# A nanobody against a MarR family regulator

A helix-borne tyrosine, set among aliphatic side chains with arginines farther out, marked the binding site on this MarR family winged helix-turn-helix transcriptional regulator from Paracoccaceae.

Target: MKQDTDRLGLLLHDAARAVRKRFEARTSHLGLSTAQWRLLAQLSREPRATQARLADLLDIEPISVSRLIDRMEQGGWVRREADPCDRRARLVVPTQKTLDAYAGITAIADEVYAEALQGIDPARRADLVTMLRTIATNLDVPASGECPHQTSKASR

Starting nanobody: QVQLVESGGGSVQPGGSLRLSCVVSGYTSDINIVGWFRQVPGKGLEWVSGILRKGGSTYYADSVKGRFTISQDNAKNTVYLQMNSLKPEDTAMYYCAAIIFPPDDPIPYAYWGKGTQVTVSS

Co-folded model of the target and the binder:
Amino acid sequence: MKQDTDRLGLLLHDAARAVRKRFEARTSHLGLSTAQWRLLAQLSREPRATQARLADLLDIEPISVSRLIDRMEQGGWVRREADPCDRRARLVVPTQKTLDAYAGITAIADEVYAEALQGIDPARRADLVTMLRTIATNLDVPASGECPHQTSKASR
Amino acid sequence: QVQLVESGGGSVQPGGSLRLSCVVSGYTSDINIVGWFRQVPGKGLEWVSGILRKGGSTYYADSVKGRFTISQDNAKNTVYLQMNSLKPEDTAMYYCAAIIFPPDDPIPYAYWGKGTQVTVSS
Repeated sequence: MKQDTDRLGLLLHDAARAVRKRFEARTSHLGLSTAQWRLLAQLSREPRATQARLADLLDIEPISVSRLIDRMEQGGWVRREADPCDRRARLVVPTQKTLDAYAGITAIADEVYAEALQGIDPARRADLVTMLRTIATNLDVPASGECPHQTSKASR
Repeated sequence: QVQLVESGGGSVQPGGSLRLSCVVSGYTSDINIVGWFRQVPGKGLEWVSGILRKGGSTYYADSVKGRFTISQDNAKNTVYLQMNSLKPEDTAMYYCAAIIFPPDDPIPYAYWGKGTQVTVSS
């Protein structure tokens, strides 16, 4: 029992790192930096946002977000549009290229997880998910995909 | 915990129409995109269409542009796929997916429905 927990932190860390590295390798053809990915993830949540709003969401300086958006517009990932509620404001919106990438990345993530779980029976996979969720709950952390305003006992 | 229930599949002749529904239940505020994928037996998943939950921007695979329309009714937590001018090539199991891009994790994940069969044959 104690020997199992002596290595638990390392095993959790190594597994998460391995999944992330494989995902990054499979998405490398998109040529997106970490900063560019973070911006696209924010646009999936708020797909019509000003530069000021994106700077705030990304927690970076206005000049840095302006340069990032310029590069992404040149790469065809985003475009600027006039705000119909304020004709002087410019909104950053994702292009079709970005929407295609969202779909492709989702498929790649699914494939990476399938690869990672190879050799593990379906029943054991369900047990793994349950055990990981239990660990998160024991440490008072909301389970992945759940709202923290609900109590952990209300988790479905 | 997010659950998706698809409905509206069935059999139609070429040129016909079907409307698929995907009822999304559970905690939905984290969902970035709801999309449709399809699969022919023995082949991989093909992305069909998606809608950004905020703002309602839509996306379509080239193979379905102009024939399919995705829409959402946020009051009912339902996403629709109107499929017109159906072709035999559209025959597949159609899956609804609720896609989340976590703010602190570059890897997205999805909740999947069980699928609804669409068959187009003369």

All structures and effects came from comparing computer predictions, and none was measured. Numbering is sequential along each chain. Each step altered the working design, the best nanobody so far.

## CDR3 and its neighbours

Step 1 changed Ile99 to Leu and Phe101 to Ala, in CDR3. The originals rested on target Thr106 and Tyr102, respectively. Grafting on the pair greatly loosened the predicted grip. No reliable pose emerged, perhaps because alanine left the tyrosine uncovered, though either substitution could have been responsible.

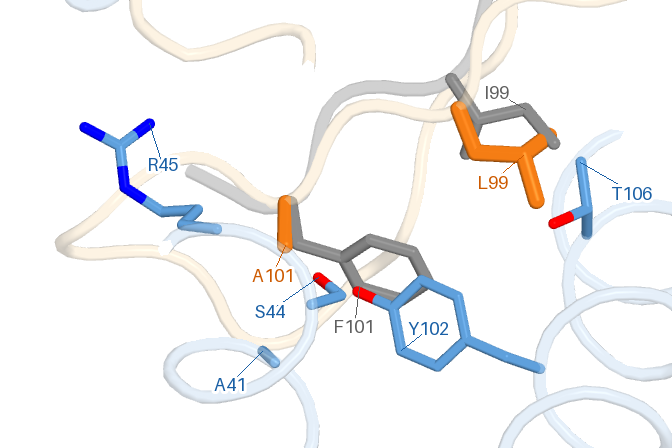
Ile99 to Leu and Phe101 to Ala near target Tyr102 and Thr106, with old side chains gray, new ones orange and target residues blue. The close-ups each come from a single predicted structure, whose polar contacts are dashed; the text goes by what most predictions agree on, which may be fewer bonds.

Step 2 changed Tyr27 to Met and Pro108 to Tyr. Tyr27 had grazed the target's tail, while Pro108 sat against target Phe23, Ile105 and Ala109. The modelled variant seemed a far weaker binder. Met27 found no lasting partner, and Tyr108 met target Trp37 and Ile105, suggesting that the larger ring could not fit proline's niche.

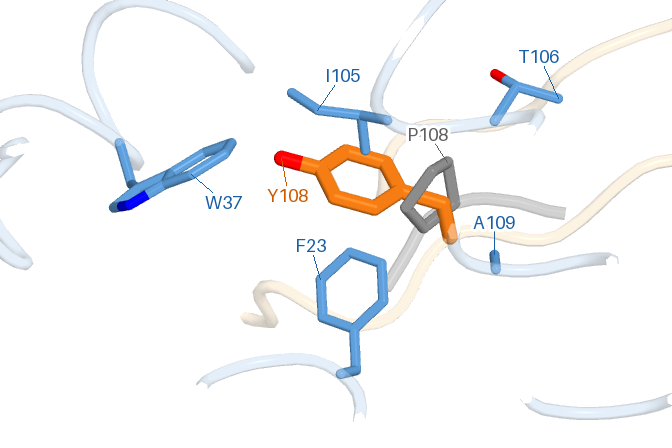
Pro108 to Tyr among target Phe23, Trp37, Ile105 and Ala109.

Step 3 changed Thr58 to Leu and Ile99 to Ser. Thr58 had brushed target Gln96 and Leu99, and Ile99 lay on target Thr106. The prediction was a much worse binder. Its placement was uncertain, possibly because small, polar serine could not replace isoleucine's packing.

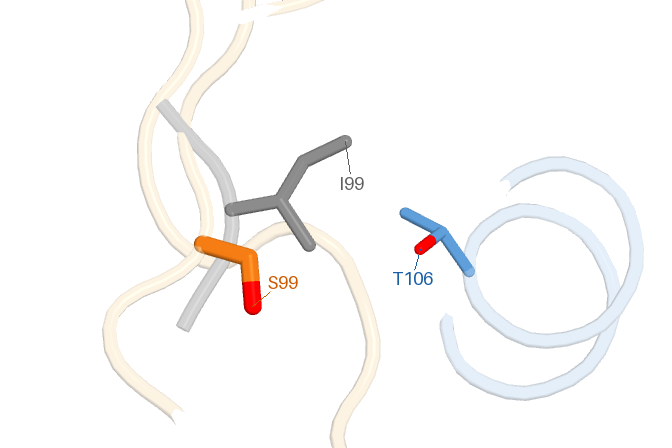
Ile99 to Ser beside target Thr106, laid onto the earlier pose.

Step 4 changed Gly26 to Asn and Pro102 to Ile, neither of which had held steady contact. With these substitutions, computed affinity was roughly preserved. Asn26 stayed free and Ile102 only skimmed target Ala41 and Arg45. New contacts elsewhere, including a salt bridge from nanobody Asp104 to target Arg38, brought no clear benefit.

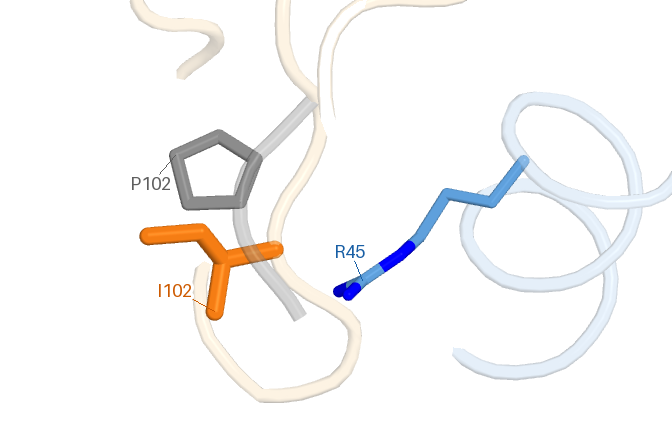
Pro102 to Ile near target Arg45.

Step 5 changed Ile99, the partner of target Thr106, to Thr, and Pro106, lightly touching target Arg20 and Phe23, to Ala. Predicted affinity was severely compromised. No dependable pose was found, as with both earlier Ile99 replacements. Isoleucine's exact shape may have mattered, although it was never changed alone.

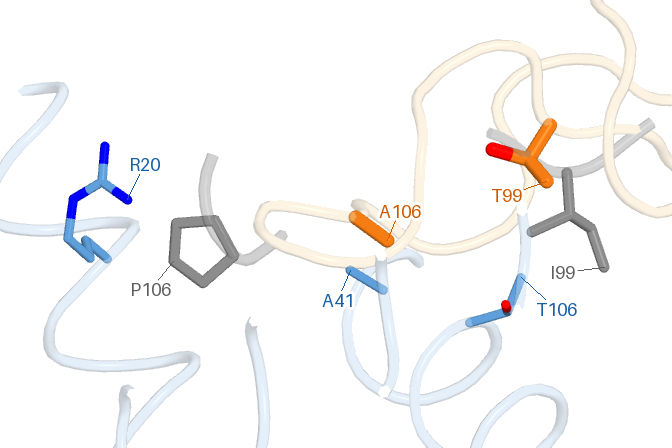
Ile99 to Thr and Pro106 to Ala near target Arg20 and Thr106, laid onto the earlier pose.

## The CDR2 patch and the Phe23 surface

Step 6 changed Leu52 to Asp and Tyr111 to His. Leu52, in CDR2, had lain against target Pro47 and Leu99, while Tyr111 had no regular partner. Adding the pair sharply weakened the modelled hold. The nanobody had no convincing placement, plausibly because a charge suited this nonpolar patch poorly.

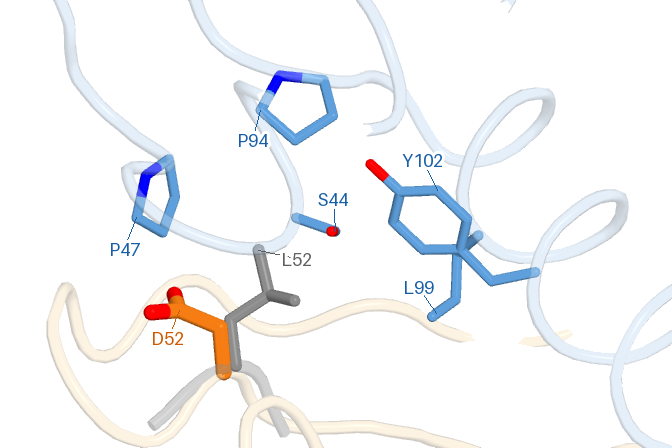
Leu52 to Asp near target Pro47, Leu99 and Tyr102.

Step 7 changed the noncontacting Gly26 to Glu, and Ile107 to Tyr. Ile107 had nestled among target Val19, Arg20, Phe23 and Tyr113. In the modelled complex, the variant appeared a weaker binder. Glu26 made no steady contact and Tyr107 kept only Phe23, so the ring was probably too bulky.

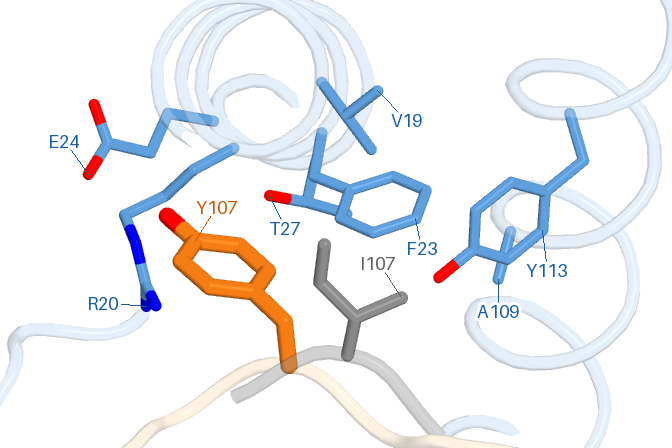
Ile107 to Tyr among target Val19, Arg20, Phe23 and Tyr113.

Step 8 changed Asp30, without a steady partner, to Ser, and Ile107, in that same hollow, to Val. The result was essentially no change in predicted binding. Ser30 formed a backbone hydrogen bond with target Arg45, and Val107 lost only Val19. A compact, branched side chain apparently sufficed, unless the new bond masked a loss.

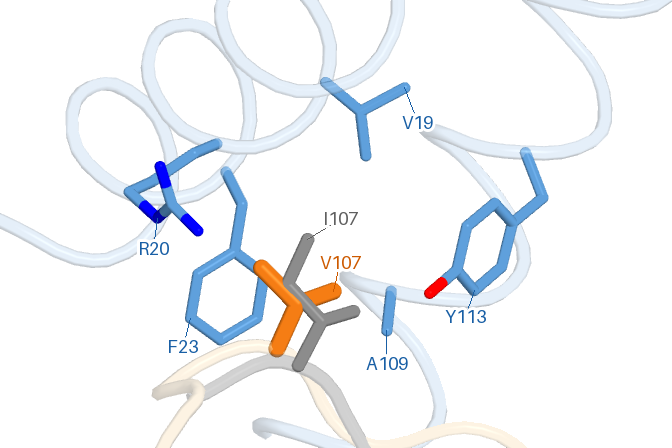
Ile107 to Val among target Val19, Arg20, Phe23 and Tyr113.

Step 9 changed Leu52 to Ile and Phe101 to Met. Leu52 had covered target Pro47 and Leu99, and Phe101 target Tyr102. With both substitutions, expected affinity fell steeply. No trustworthy pose remained. Both replacements were hydrophobic, so shape presumably counted too.

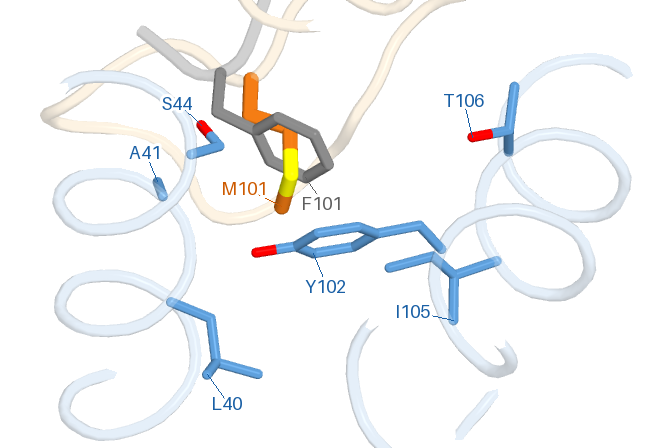
Phe101 to Met near target Ala41, Tyr102 and Ile105.

Step 10 changed Tyr27, which grazed the target's tail, to Gly, and Leu52, on target Pro47 and Leu99, to Val. Computed affinity was impaired. Gly27 had no stable contact, and Val52 reached only Pro47. Together with the aspartate and isoleucine variants, this suggested that the patch needed leucine's reach and branching.

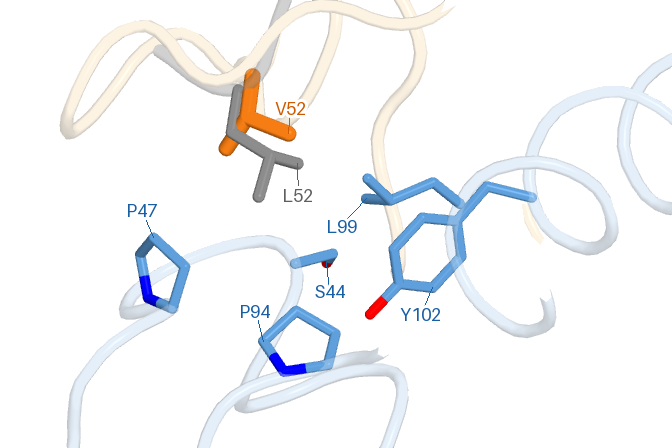
Leu52 to Val near target Pro47 and Leu99.

## The rim of the interface

Step 11 changed Tyr59 to Phe and Tyr109 to Gln. Tyr59 had leaned on target Leu99, while Tyr109 lacked a steady partner. Grafting these on improved the predicted grip, and the variant became the working design. Phe59 kept Leu99, and Gln109 hydrogen-bonded to target Tyr113. Nanobody Asp104 paired with target Arg38 and Pro108 reached target Thr106, although Asn32 lost its hydrogen bond to target Ser44. The new polar contact or the less polar ring may have helped.

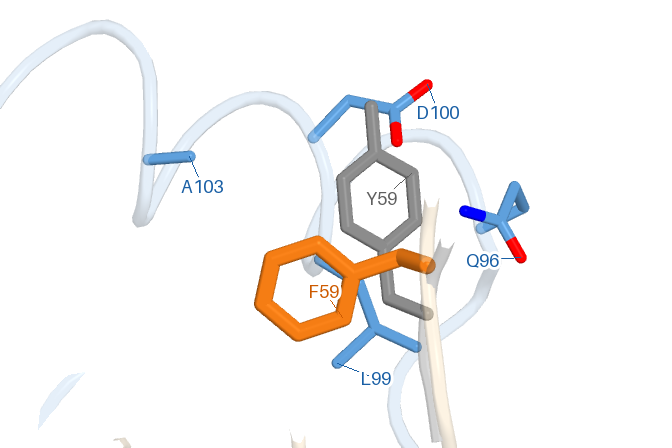
Tyr59 to Phe near target Gln96, Leu99 and Ala103.

Step 12 changed Asn32 to Gln, Pro108 to Trp and Gln109 to Lys. Asn32 had touched target Ser44, Pro108 the target's Phe23 niche, and Gln109 target Tyr113. This variant was modelled as a far weaker binder. Its pose was unresolved. Crowding at position 108 was a likely contributor, echoing the tyrosine tried there.

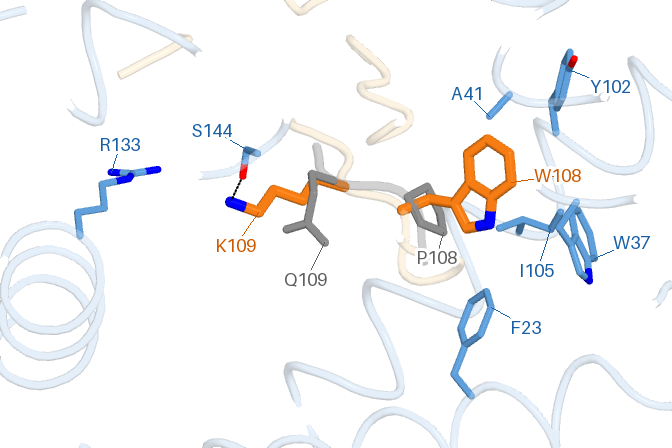
Pro108 to Trp and Gln109 to Lys, with target Phe23, Trp37 and Ile105.

Step 13 changed Thr28, which had no lasting contact, to Leu, and Ser57, which brushed target Leu99, to Thr. The prediction was a better binder, and both were carried forward. Neither gained a contact, but nanobody Asn32 recovered its hydrogen bond to target Ser44. The substituted residues' own contacts did not explain the gain.

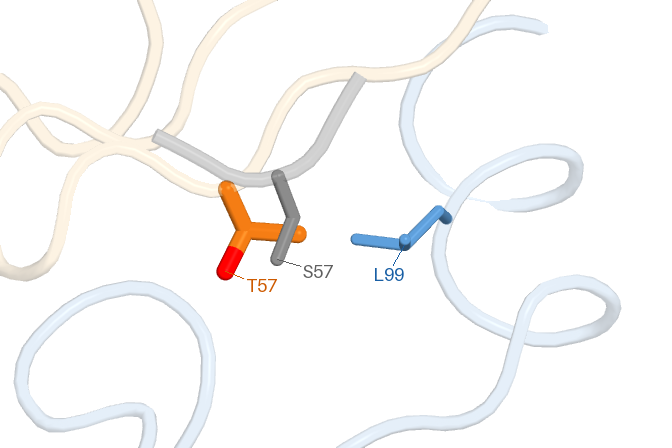
Ser57 to Thr beside target Leu99.

## Around target Tyr102 and the arginines

Step 14 changed Thr57 to Ile, Phe101 to Leu and Asp105 to Arg. Thr57 had skimmed target Leu99, Phe101 now contacted target Ala41, Tyr102 and Ile105, and Asp105 formed a salt bridge with target Arg20. With these substitutions, computed affinity slipped. Ile57 met target Pro47, Leu101 retained only Tyr102, and nanobody Leu45 left target Asp110. Arg105 lay close to Arg20, probably replacing attraction with repulsion.

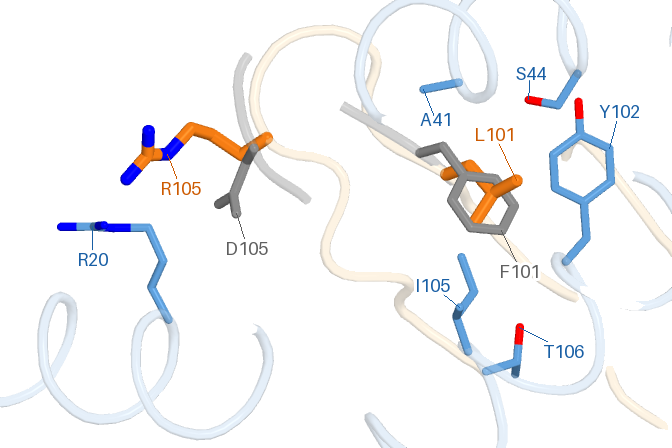
Phe101 to Leu and Asp105 to Arg, with target Tyr102 and Arg20.

Step 15 changed Asn32 to Ser, Lys54 to Arg and Phe101 to Leu. Asn32 had hydrogen-bonded to target Ser44, Lys54 lay on target Pro47, and Phe101 on target Ala41, Tyr102 and Ile105. Predicted affinity improved, and all three joined the working design. Ser32 kept the bond and added target Arg45, while Arg54 added target Glu46, whose charge may have suited it. Leu101 held Ala41 and Tyr102, suggesting that leucine was tolerated and was not the main problem in step 14.

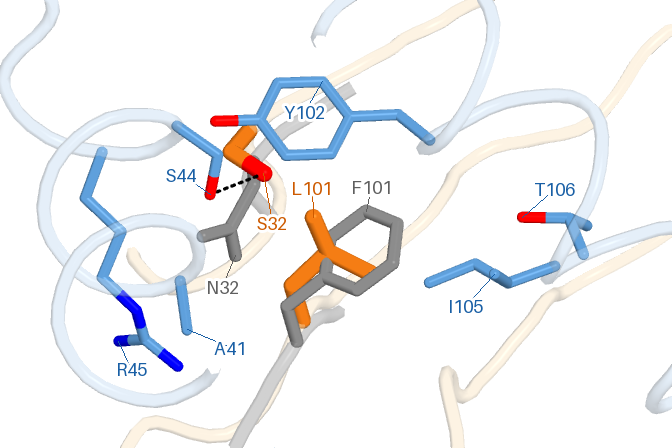
Asn32 to Ser and Phe101 to Leu near target Ala41, Ser44, Arg45 and Tyr102.

Step 16 changed Ser32 to Tyr, Asp105 to Trp and Pro106 to Ile. Ser32 had engaged target Ser44 and Arg45, Asp105 paired with target Arg20, and Pro106 grazed the surface around target Phe23. Adding the three greatly loosened the modelled grip. Tyr32 lost steady contact, Arg54 left target Glu46, and Trp105 and Ile106 merely rested against Arg20. Nonpolar bulk apparently could not replace the hydrogen bond and salt bridge.

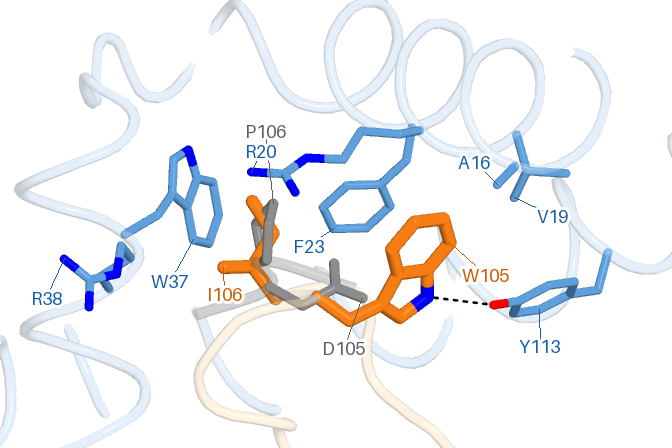
Asp105 to Trp and Pro106 to Ile near target Arg20, Phe23 and Trp37.

## What the site favored

The best design came from step 15 and carried the substitutions of steps 11, 13 and 15. It was predicted to bind far better than the start, with a confidently modelled interface.

Final nanobody: QVQLVESGGGSVQPGGSLRLSCVVSGYLSDISIVGWFRQVPGKGLEWVSGILRRGGTTFYADSVKGRFTISQDNAKNTVYLQMNSLKPEDTAMYYCAAIILPPDDPIPQAYWGKGTQVTVSS

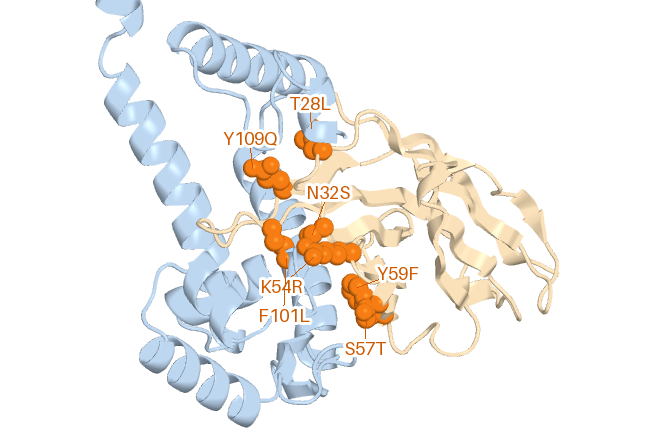
The final complex, with the target pale blue, the nanobody pale orange and side chains differing from the start as orange spheres.

The predictions favored closely fitted nonpolar residues on the nanobody: Ile99 on target Thr106, Leu or Phe at 101 on target Tyr102, and Leu52 and Phe59 on target Leu99. Beside target Phe23, they favored Pro108 and either Ile or Val at 107.

Around this core, they favored acidic Asp104 and Asp105 facing target Arg38 and Arg20, a small hydrogen-bonding residue at 32 for target Ser44, and Arg54 beside target Glu46. They disfavored aromatic bulk at nanobody positions 32, 107 and 108, loss of the acid at 105, and even conservative replacements at 52 and 99. Since substitutions always came in groups, each preference remained an inference.